Q: What is the target, and where does the binder sit?

A: It is a YCII-related domain-containing protein from Enterococcus. The binder, a nanobody, covers a site made of helices, strands and loops. All structures and outcomes here come from computation, with nothing measured.

Q: These are the sequences, each numbered sequentially rather than by an antibody scheme.

Target: MKEGSTLFVRIDYKNGAGEVTEQVAIASAQYLKQLSEERYLTAGVFGDMTTEEIDGAMVIFEAENLAEAKAISDADPVFQGGFYHYEIKQWHVMVTAIEQ

Starting nanobody: EVQLVESGGGVVQPGGSLRLSCAASGFTVTYFVDYWYRQAAGIERELIAAITIGGRTFYVDSVKGRFTISRDNSENTMYLQMNSLRAEDTGLYYCARRQYTFASAYGGPGDPSWGQGTLVTVSS

Predicted structure:
Amino acid sequence: MKEGSTLFVRIDYKNGAGEVTEQVAIASAQYLKQLSEERYLTAGVFGDMTTEEIDGAMVIFEAENLAEAKAISDADPVFQGGFYHYEIKQWHVMVTAIEQ
Amino acid sequence: EVQLVESGGGVVQPGGSLRLSCAASGFTVTYFVDYWYRQAAGIERELIAAITIGGRTFYVDSVKGRFTISRDNSENTMYLQMNSLRAEDTGLYYCARRQYTFASAYGGPGDPSWGQGTLVTVSS
Repeated sequence: MKEGSTLFVRIDYKNGAGEVTEQVAIASAQYLKQLSEERYLTAGVFGDMTTEEIDGAMVIFEAENLAEAKAISDADPVFQGGFYHYEIKQWHVMVTAIEQ
Repeated sequence: EVQLVESGGGVVQPGGSLRLSCAASGFTVTYFVDYWYRQAAGIERELIAAITIGGRTFYVDSVKGRFTISRDNSENTMYLQMNSLRAEDTGLYYCARRQYTFASAYGGPGDPSWGQGTLVTVSS
């Protein structure tokens, strides 16, 4: 990713009680992996991993515009069961690390 | 599958020091967290320290300032330096590794891989 890049930041939020199945979680991970082979995409979790406290997920990726970014996000299997929703914003890269 | 082997346990006097090692081998993913647990007789195994692949550490209060977890990535080995040992530190010490993929974001990680344990006895 470079300064001047235009990206979309998606943050996932759990809707109340209930859990996605392992199959759906794996399908979501595979979907994002496939996208990462076509475009810049990075995905991770919030929280303190040393205490096993996962506190949400975030995906940053390239898209042409917000409408496409939403279409890409809506297609993620994790949102199809009503257990999660996302918020998404366009994010303009102003500062990044020097690549090694 | 990752395999873990602990070593370095032994008998030591109160106030003494020991260094435990945990050698890892086999397949591993990009992101994992390594742990030390201990189990005293008649008590459930308890987490005492953790270290992420990036070096972020955690300690329970009873060992803070006395124990230091570290990792040597070139040797694929984790360590626990134990100083100022007390009788209450006696127990079987286990290393563990929990591996994460992005699927973990929604369903949590799977069960840890465990070592066999190494015994630490603190007695006069």

The first candidate makes p.Thr52Val and p.Phe58Met in the binder's CDR2, where both original residues graze target Thr50. For predicted binding, is it an upgrade or a downgrade?

A: Neither; a sideways move. Val52 rests against target Met49 and Thr50, and Met58 against that same threonine, but the closer contact brings no evident benefit. The start remains the incumbent, the best design so far, on which the next candidate is built.

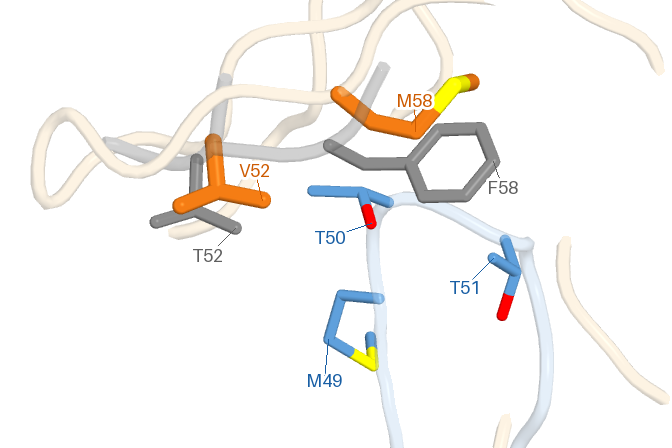
Mutations p.Thr52Val and p.Phe58Met, old side chains gray and new ones orange, with target Met49, Thr50 and Thr51 in blue. Dashes in these pictures mark polar contacts in a single prediction; some don't hold up in repeat predictions, and the text doesn't count them.

Q: Next come p.Tyr31Leu and p.Tyr106Phe. Tyr31 in CDR1 lies against target Met49. Tyr106 in CDR3 hydrogen-bonds to target Arg10 and Asp12 and nestles among Ala25, Val78 and Tyr84. Does predicted binding drop?

A: Yes, it drops steeply, and the incumbent stays. No reliable bound arrangement emerges. Phenylalanine lacks the hydroxyl for those hydrogen bonds, a plausible cause, though losing the ring at binder position 31 could also matter.

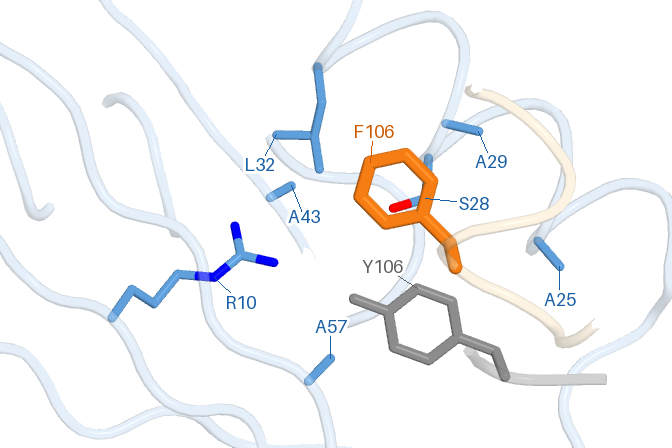
Mutation p.Tyr106Phe, overlaid on the incumbent's pose, with target Arg10, Ala25 and Leu32.

Q: Binder Val33 touches target Met49, and binder Ala103 meets the target's helical Ala25 and Ile26. How does the prediction tag p.Val33Leu with p.Ala103Trp: better, worse or tie?

A: Worse, by far, so neither is kept. The nanobody cannot be placed with confidence. Both side chains grow, and tryptophan especially may be too bulky beside the helix, but their effects are not separated.

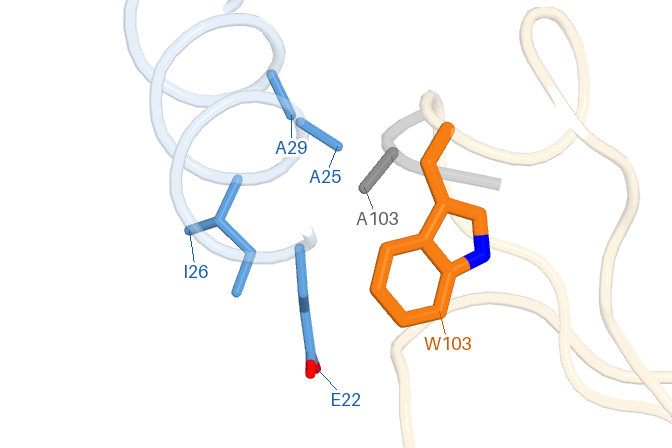
Mutation p.Ala103Trp with target Glu22, Ala25, Ile26 and Ala29.

Q: In CDR2, Arg56 has no consistent partner, and Phe58 only brushes target Thr50. Is p.Arg56Ser with p.Phe58His a predicted upgrade or downgrade?

A: An upgrade, and it becomes the incumbent. Ser56 grazes target Thr50, while His58 lies against target Thr50 and Thr51. Elsewhere, binder Tyr35 gains a hydrogen bond to target Glu52, and binder Phe102 reaches target Val59. A polar ring may suit the threonines, although removing the long, charged arginine could equally help.

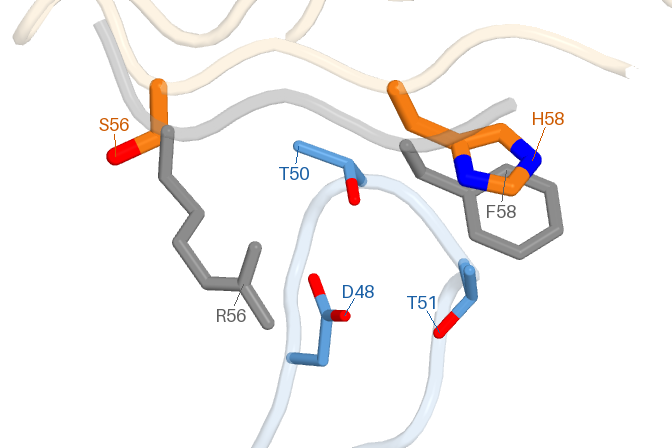
Mutations p.Phe58His and p.Arg56Ser with target Asp48, Thr50 and Thr51.

Q: Judge p.Phe102His with p.Ala105Ile, both in CDR3. Phe102 sits on target Leu32, Ala43, Gly44, Ala57 and Val59; Ala105 skims target Val45, Ile54, Ala57 and Tyr84. Does modelled binding drop?

A: Yes, it drops, and both are discarded. His102 shifts to target Ala29 and Lys33, while Ile105 meets target Ala43 and Val45. Neighbouring contacts rearrange too, with binder Tyr100 losing target Ile54. Histidine may be too polar for the hydrophobic patch, or isoleucine may crowd it out.

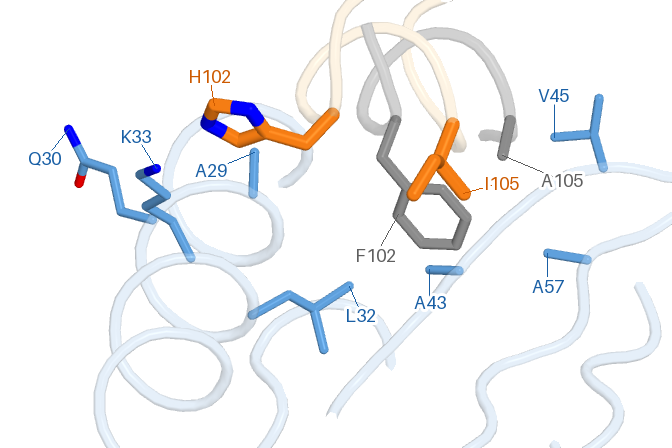
Mutations p.Phe102His and p.Ala105Ile with target Ala29, Lys33, Ala43 and Val45.

Q: Mutations p.Tyr35Val and p.Phe102Arg replace the tyrosine bonded to target Glu52 and the ring on that hydrophobic patch. Is the prediction better, worse or a tie?

A: Much worse, with no dependable model of the complex, so the incumbent stands. Burying a charge among nonpolar residues is usually costly, which makes arginine a suspect, though valine may contribute.

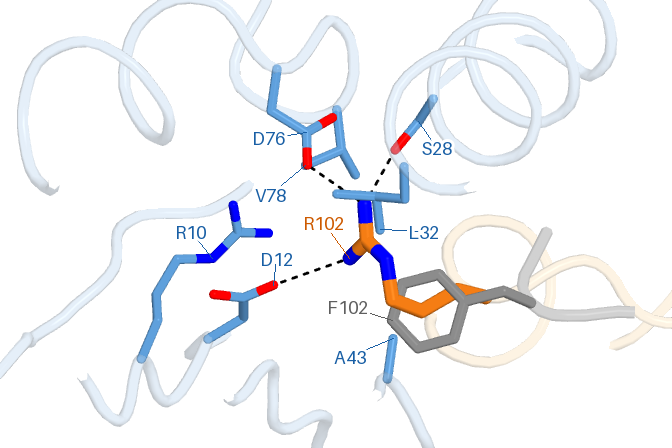
Mutation p.Phe102Arg with target Arg10, Asp12, Leu32 and Ala43.

Q: Now p.Tyr106Phe comes with p.Pro109Ser. Tyr106 bonds to target Arg10 and Asp12, and Pro109 in CDR3 lightly touches target Ile54. Is this a computed upgrade or downgrade?

A: A large downgrade, also set aside. The binding geometry is uncertain. Phenylalanine at 106 has now fared badly alongside different mutations, suggesting that the hydroxyl matters without isolating its effect.

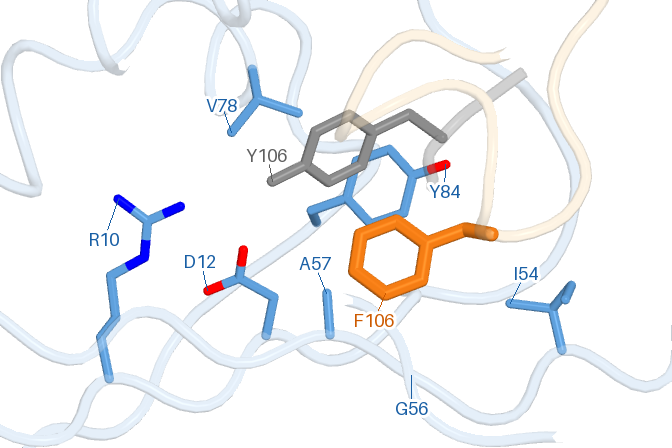
Mutation p.Tyr106Phe with target Arg10, Asp12, Val78 and Tyr84.

Q: Judge p.Tyr31Phe with p.Thr52Ser. Binder Tyr31 leans on target Met49, and binder Thr52 grazes target Met49 and Thr50. Is binding expected to drop?

A: Yes, it drops, so neither carries forward. Phe31 keeps target Met49, but Ser52 brushes only Thr50 of the target. Binder Tyr35 loses its hydrogen bond to target Glu52, binder Arg98 its packing there, and binder Phe102 its contact with target Val59. Either small trim might alter how the nanobody sits.

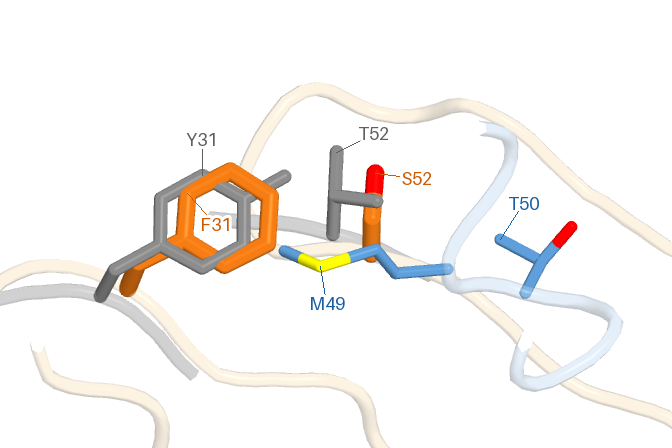
Mutations p.Tyr31Phe and p.Thr52Ser with target Met49 and Thr50.

Q: Binder Ser56 makes only glancing contact with target Thr50. Which predicted tag fits p.Ser56Asn: better, worse or tie?

A: Tie, and serine stays. Asn56 touches the same threonine just as lightly, so this peripheral position seems to accept either small polar residue.

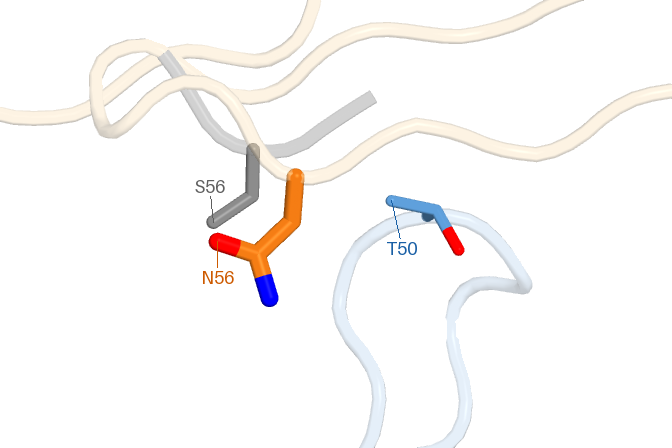
Mutation p.Ser56Asn with target Thr50.

Q: Target Glu52 takes a hydrogen bond from binder Tyr35 and forms a salt bridge with Arg98 of CDR3. Is p.Tyr35His with p.Arg98Tyr a modelled upgrade or downgrade?

A: A downgrade, leaving the incumbent in place. Both new rings lie against the glutamate without those polar bonds, and binder Phe102 loses target Val59. Packing alone may be a poor substitute beside a carboxylate, but neither mutation can be singled out.

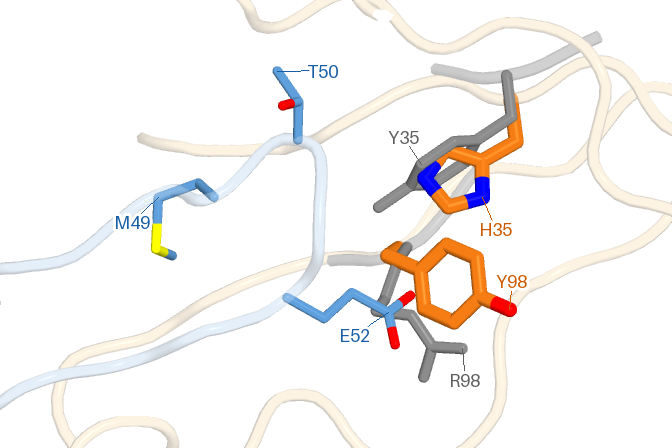
Mutations p.Tyr35His and p.Arg98Tyr with target Met49, Thr50 and Glu52.

Q: Consider p.Ala105Trp with p.Tyr106Trp. Ala105 skims the surface around target Val45 and Ile54, while Tyr106 bonds to target Arg10 and Asp12. Does computed binding fall?

A: Yes, sharply, and both are rejected. Trp105 spreads across target Asp12, Val45, Ile54, Gly56, Ala57 and Tyr84. Trp106 meets target Val20, Val78 and Tyr84 but lacks the tyrosine's hydrogen bonds. Broader contact apparently cannot replace well-placed polar bonds.

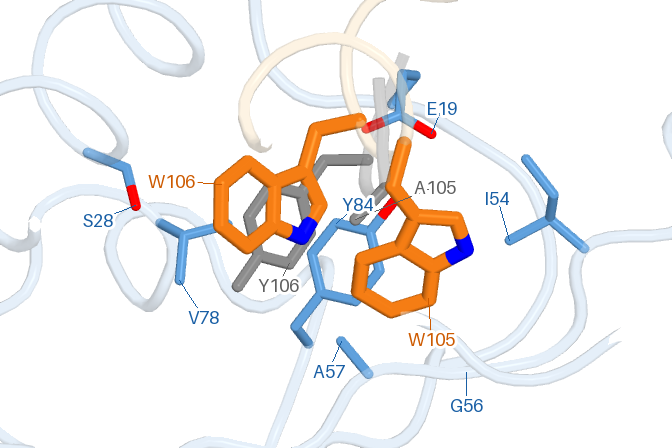
Mutations p.Tyr106Trp and p.Ala105Trp with target Ile54, Ala57, Val78 and Tyr84.

Q: Binder Tyr35 bonds to target Glu52, and Tyr100 in CDR3 rests on target Met49 and Ile54. Tag the prediction for p.Tyr35Arg with p.Tyr100Lys: better, worse or tie?

A: Far worse, so the incumbent holds. There is no trustworthy placement from which to read contacts. Positive charges might seem attractive near a glutamate, but lysine may cover the nonpolar loop residues poorly, and arginine may not fit.

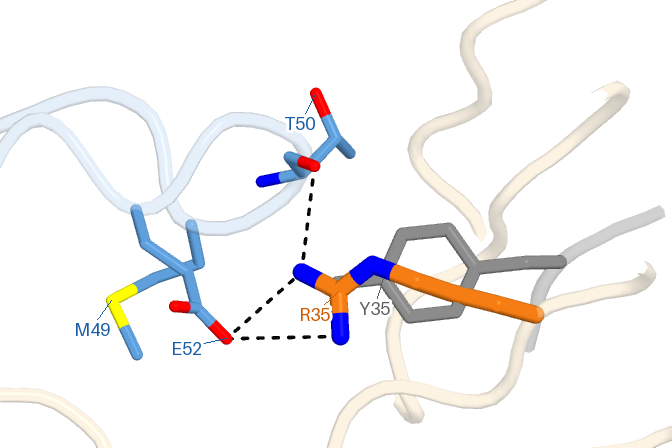
Mutation p.Tyr35Arg with target Met49, Thr50 and Glu52.

Q: On its own, p.Tyr35Phe removes the hydroxyl that bonds to target Glu52. Is that an upgrade or a downgrade in predicted binding?

A: Neither; it comes out about level, and tyrosine is retained. Phe35 still lies against the glutamate, so this hydrogen bond appears dispensable when the ring remains.

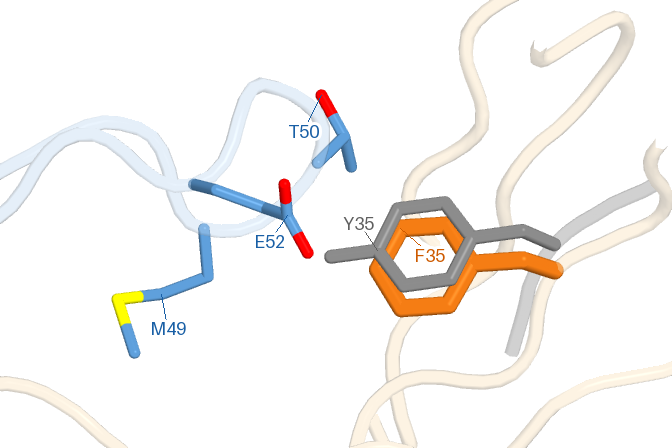
Mutation p.Tyr35Phe with target Met49, Thr50 and Glu52.

Q: Judge p.Gly107Thr with p.Pro109Asn in CDR3. Gly107 has no stable contact, and Pro109 just reaches target Ile54. Does expected binding drop?

A: No, it climbs, and both join the incumbent. Thr107 brushes target Glu22 and Ala25. Asn109 hydrogen-bonds to the backbone of target Glu52 and touches its neighbour Glu53. Binder Tyr35 and Arg98 lose their bonds to target Glu52, so even the salt bridge seems replaceable. The backbone bond or altered loop flexibility may account for the gain.

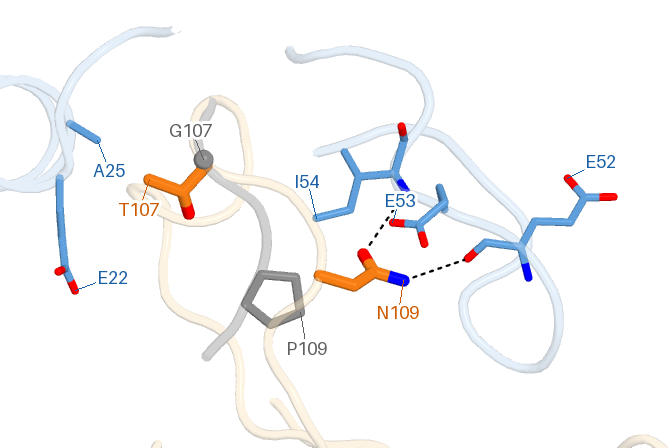
Mutations p.Pro109Asn and p.Gly107Thr with target Glu22, Ala25, Glu52 and Glu53.

Q: Binder Phe102 now covers target Leu32, Ala43, Gly44 and Ala57, and binder Tyr106 still bonds to target Arg10 and Asp12. Is p.Phe102Ile with p.Tyr106Val predicted to be better, worse or tied?

A: Worse by a wide margin, and neither is adopted. No convincing complex forms in the model. These branched side chains are hydrophobic, but probably lack the reach of the rings, and valine has no hydroxyl to offer.

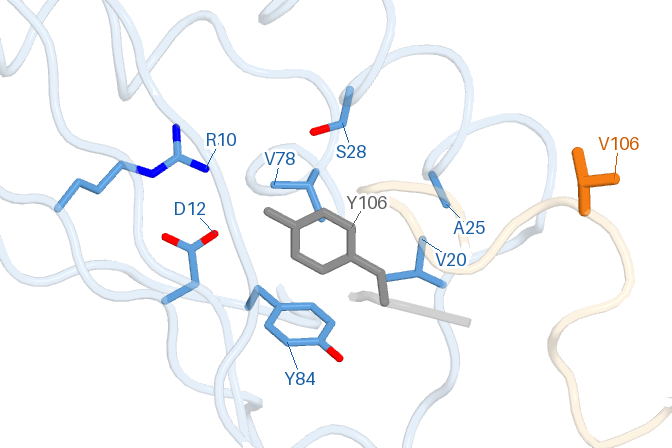
Mutation p.Tyr106Val, overlaid on the incumbent's pose, with target Arg10, Asp12, Val78 and Tyr84.

Q: Ser104 in CDR3 grazes target Ile54. For modelled binding, is p.Ser104Glu an upgrade or a downgrade?

A: An upgrade, making this candidate the incumbent. Glu104 still only grazes that isoleucine, so its own contacts do not explain the result. Binder Arg98 regains its packing and salt bridge with target Glu52, and binder Phe102 adds target Val45, while binder Tyr100 and Asn109 lose target Ile54 and Glu53, respectively. The benefit may be indirect.

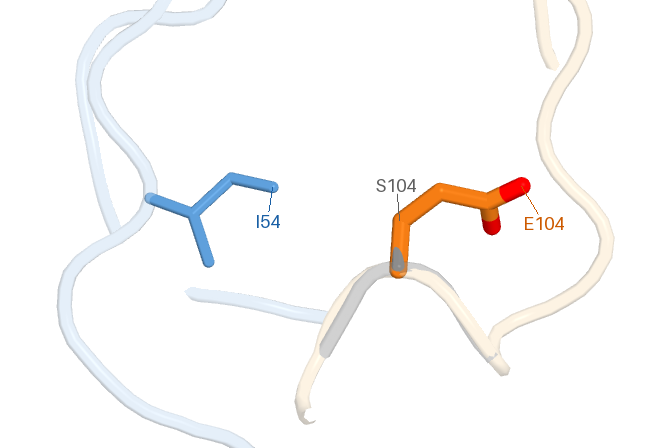
Mutation p.Ser104Glu with target Ile54.

Q: Judge p.Tyr106Asn alone. The tyrosine bonds to target Arg10 and Asp12, with its ring among target Ala25, Val78 and Tyr84. Does predicted binding drop?

A: Yes, it drops heavily, and tyrosine stays. The nanobody's position is left unresolved. Asparagine can form hydrogen bonds, but is probably too short to reach the charged pair and fill the ring's space.

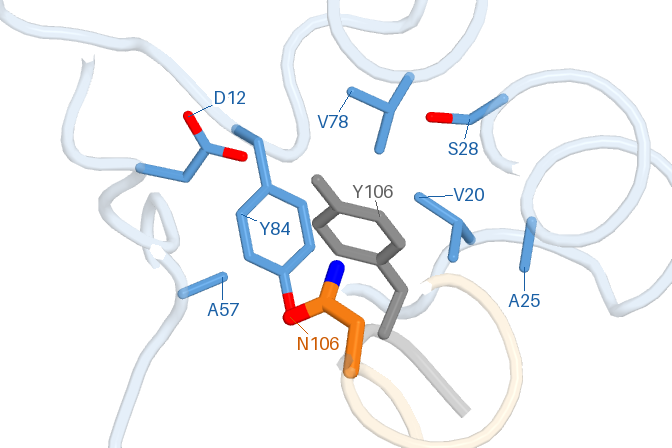
Mutation p.Tyr106Asn, overlaid on the incumbent's pose, with target Asp12, Ala25, Val78 and Tyr84.

Q: Which design ranks highest overall?

A: The one carrying p.Arg56Ser, p.Phe58His, p.Ser104Glu, p.Gly107Thr and p.Pro109Asn. Its predicted binding is far better than the start's, with moderate confidence in the modelled interface.

Its sequence is: EVQLVESGGGVVQPGGSLRLSCAASGFTVTYFVDYWYRQAAGIERELIAAITIGGSTHYVDSVKGRFTISRDNSENTMYLQMNSLRAEDTGLYYCARRQYTFAEAYTGNGDPSWGQGTLVTVSS

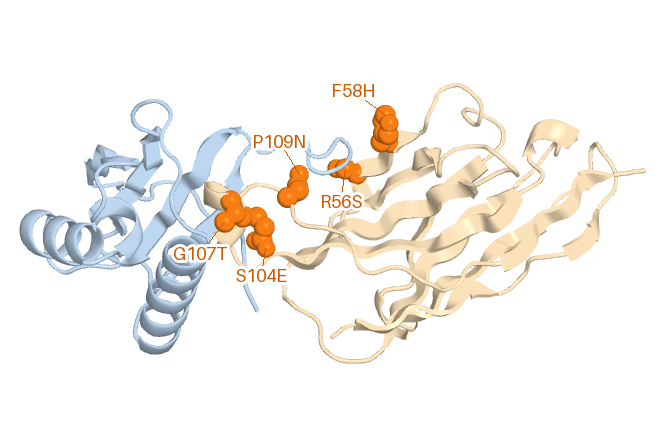
The whole final complex, target pale blue and binder pale orange, with side chains that differ from the start as orange spheres.

Q: What does this target want from a binder?

A: The predictions favor two aromatic anchors in CDR3. Tyr106 has the strongest support, combining a ring for packing with a hydroxyl for target Arg10 and Asp12. Phe102 covers the hydrophobic patch around target Leu32, Ala43 and Ala57, although its replacements all come with a second mutation.

Along the target loop from Met49 to Glu52, they favor binder Tyr31 and Tyr100 against the methionine, His58 against the threonines, and Arg98 and Asn109 at the glutamate's side chain and backbone. His58 is supported only together with Ser56, and Asn109 with Thr107, whereas Glu104 helps as a single change. Binder position 35 accepts tyrosine or phenylalanine, and 56 serine or asparagine.

They argue against replacing binder Tyr106 and, on the less direct evidence of paired mutations, against polar or charged residues at 102, positive charges at 35 and 100, and bulky side chains in place of the alanines at 103 and 105.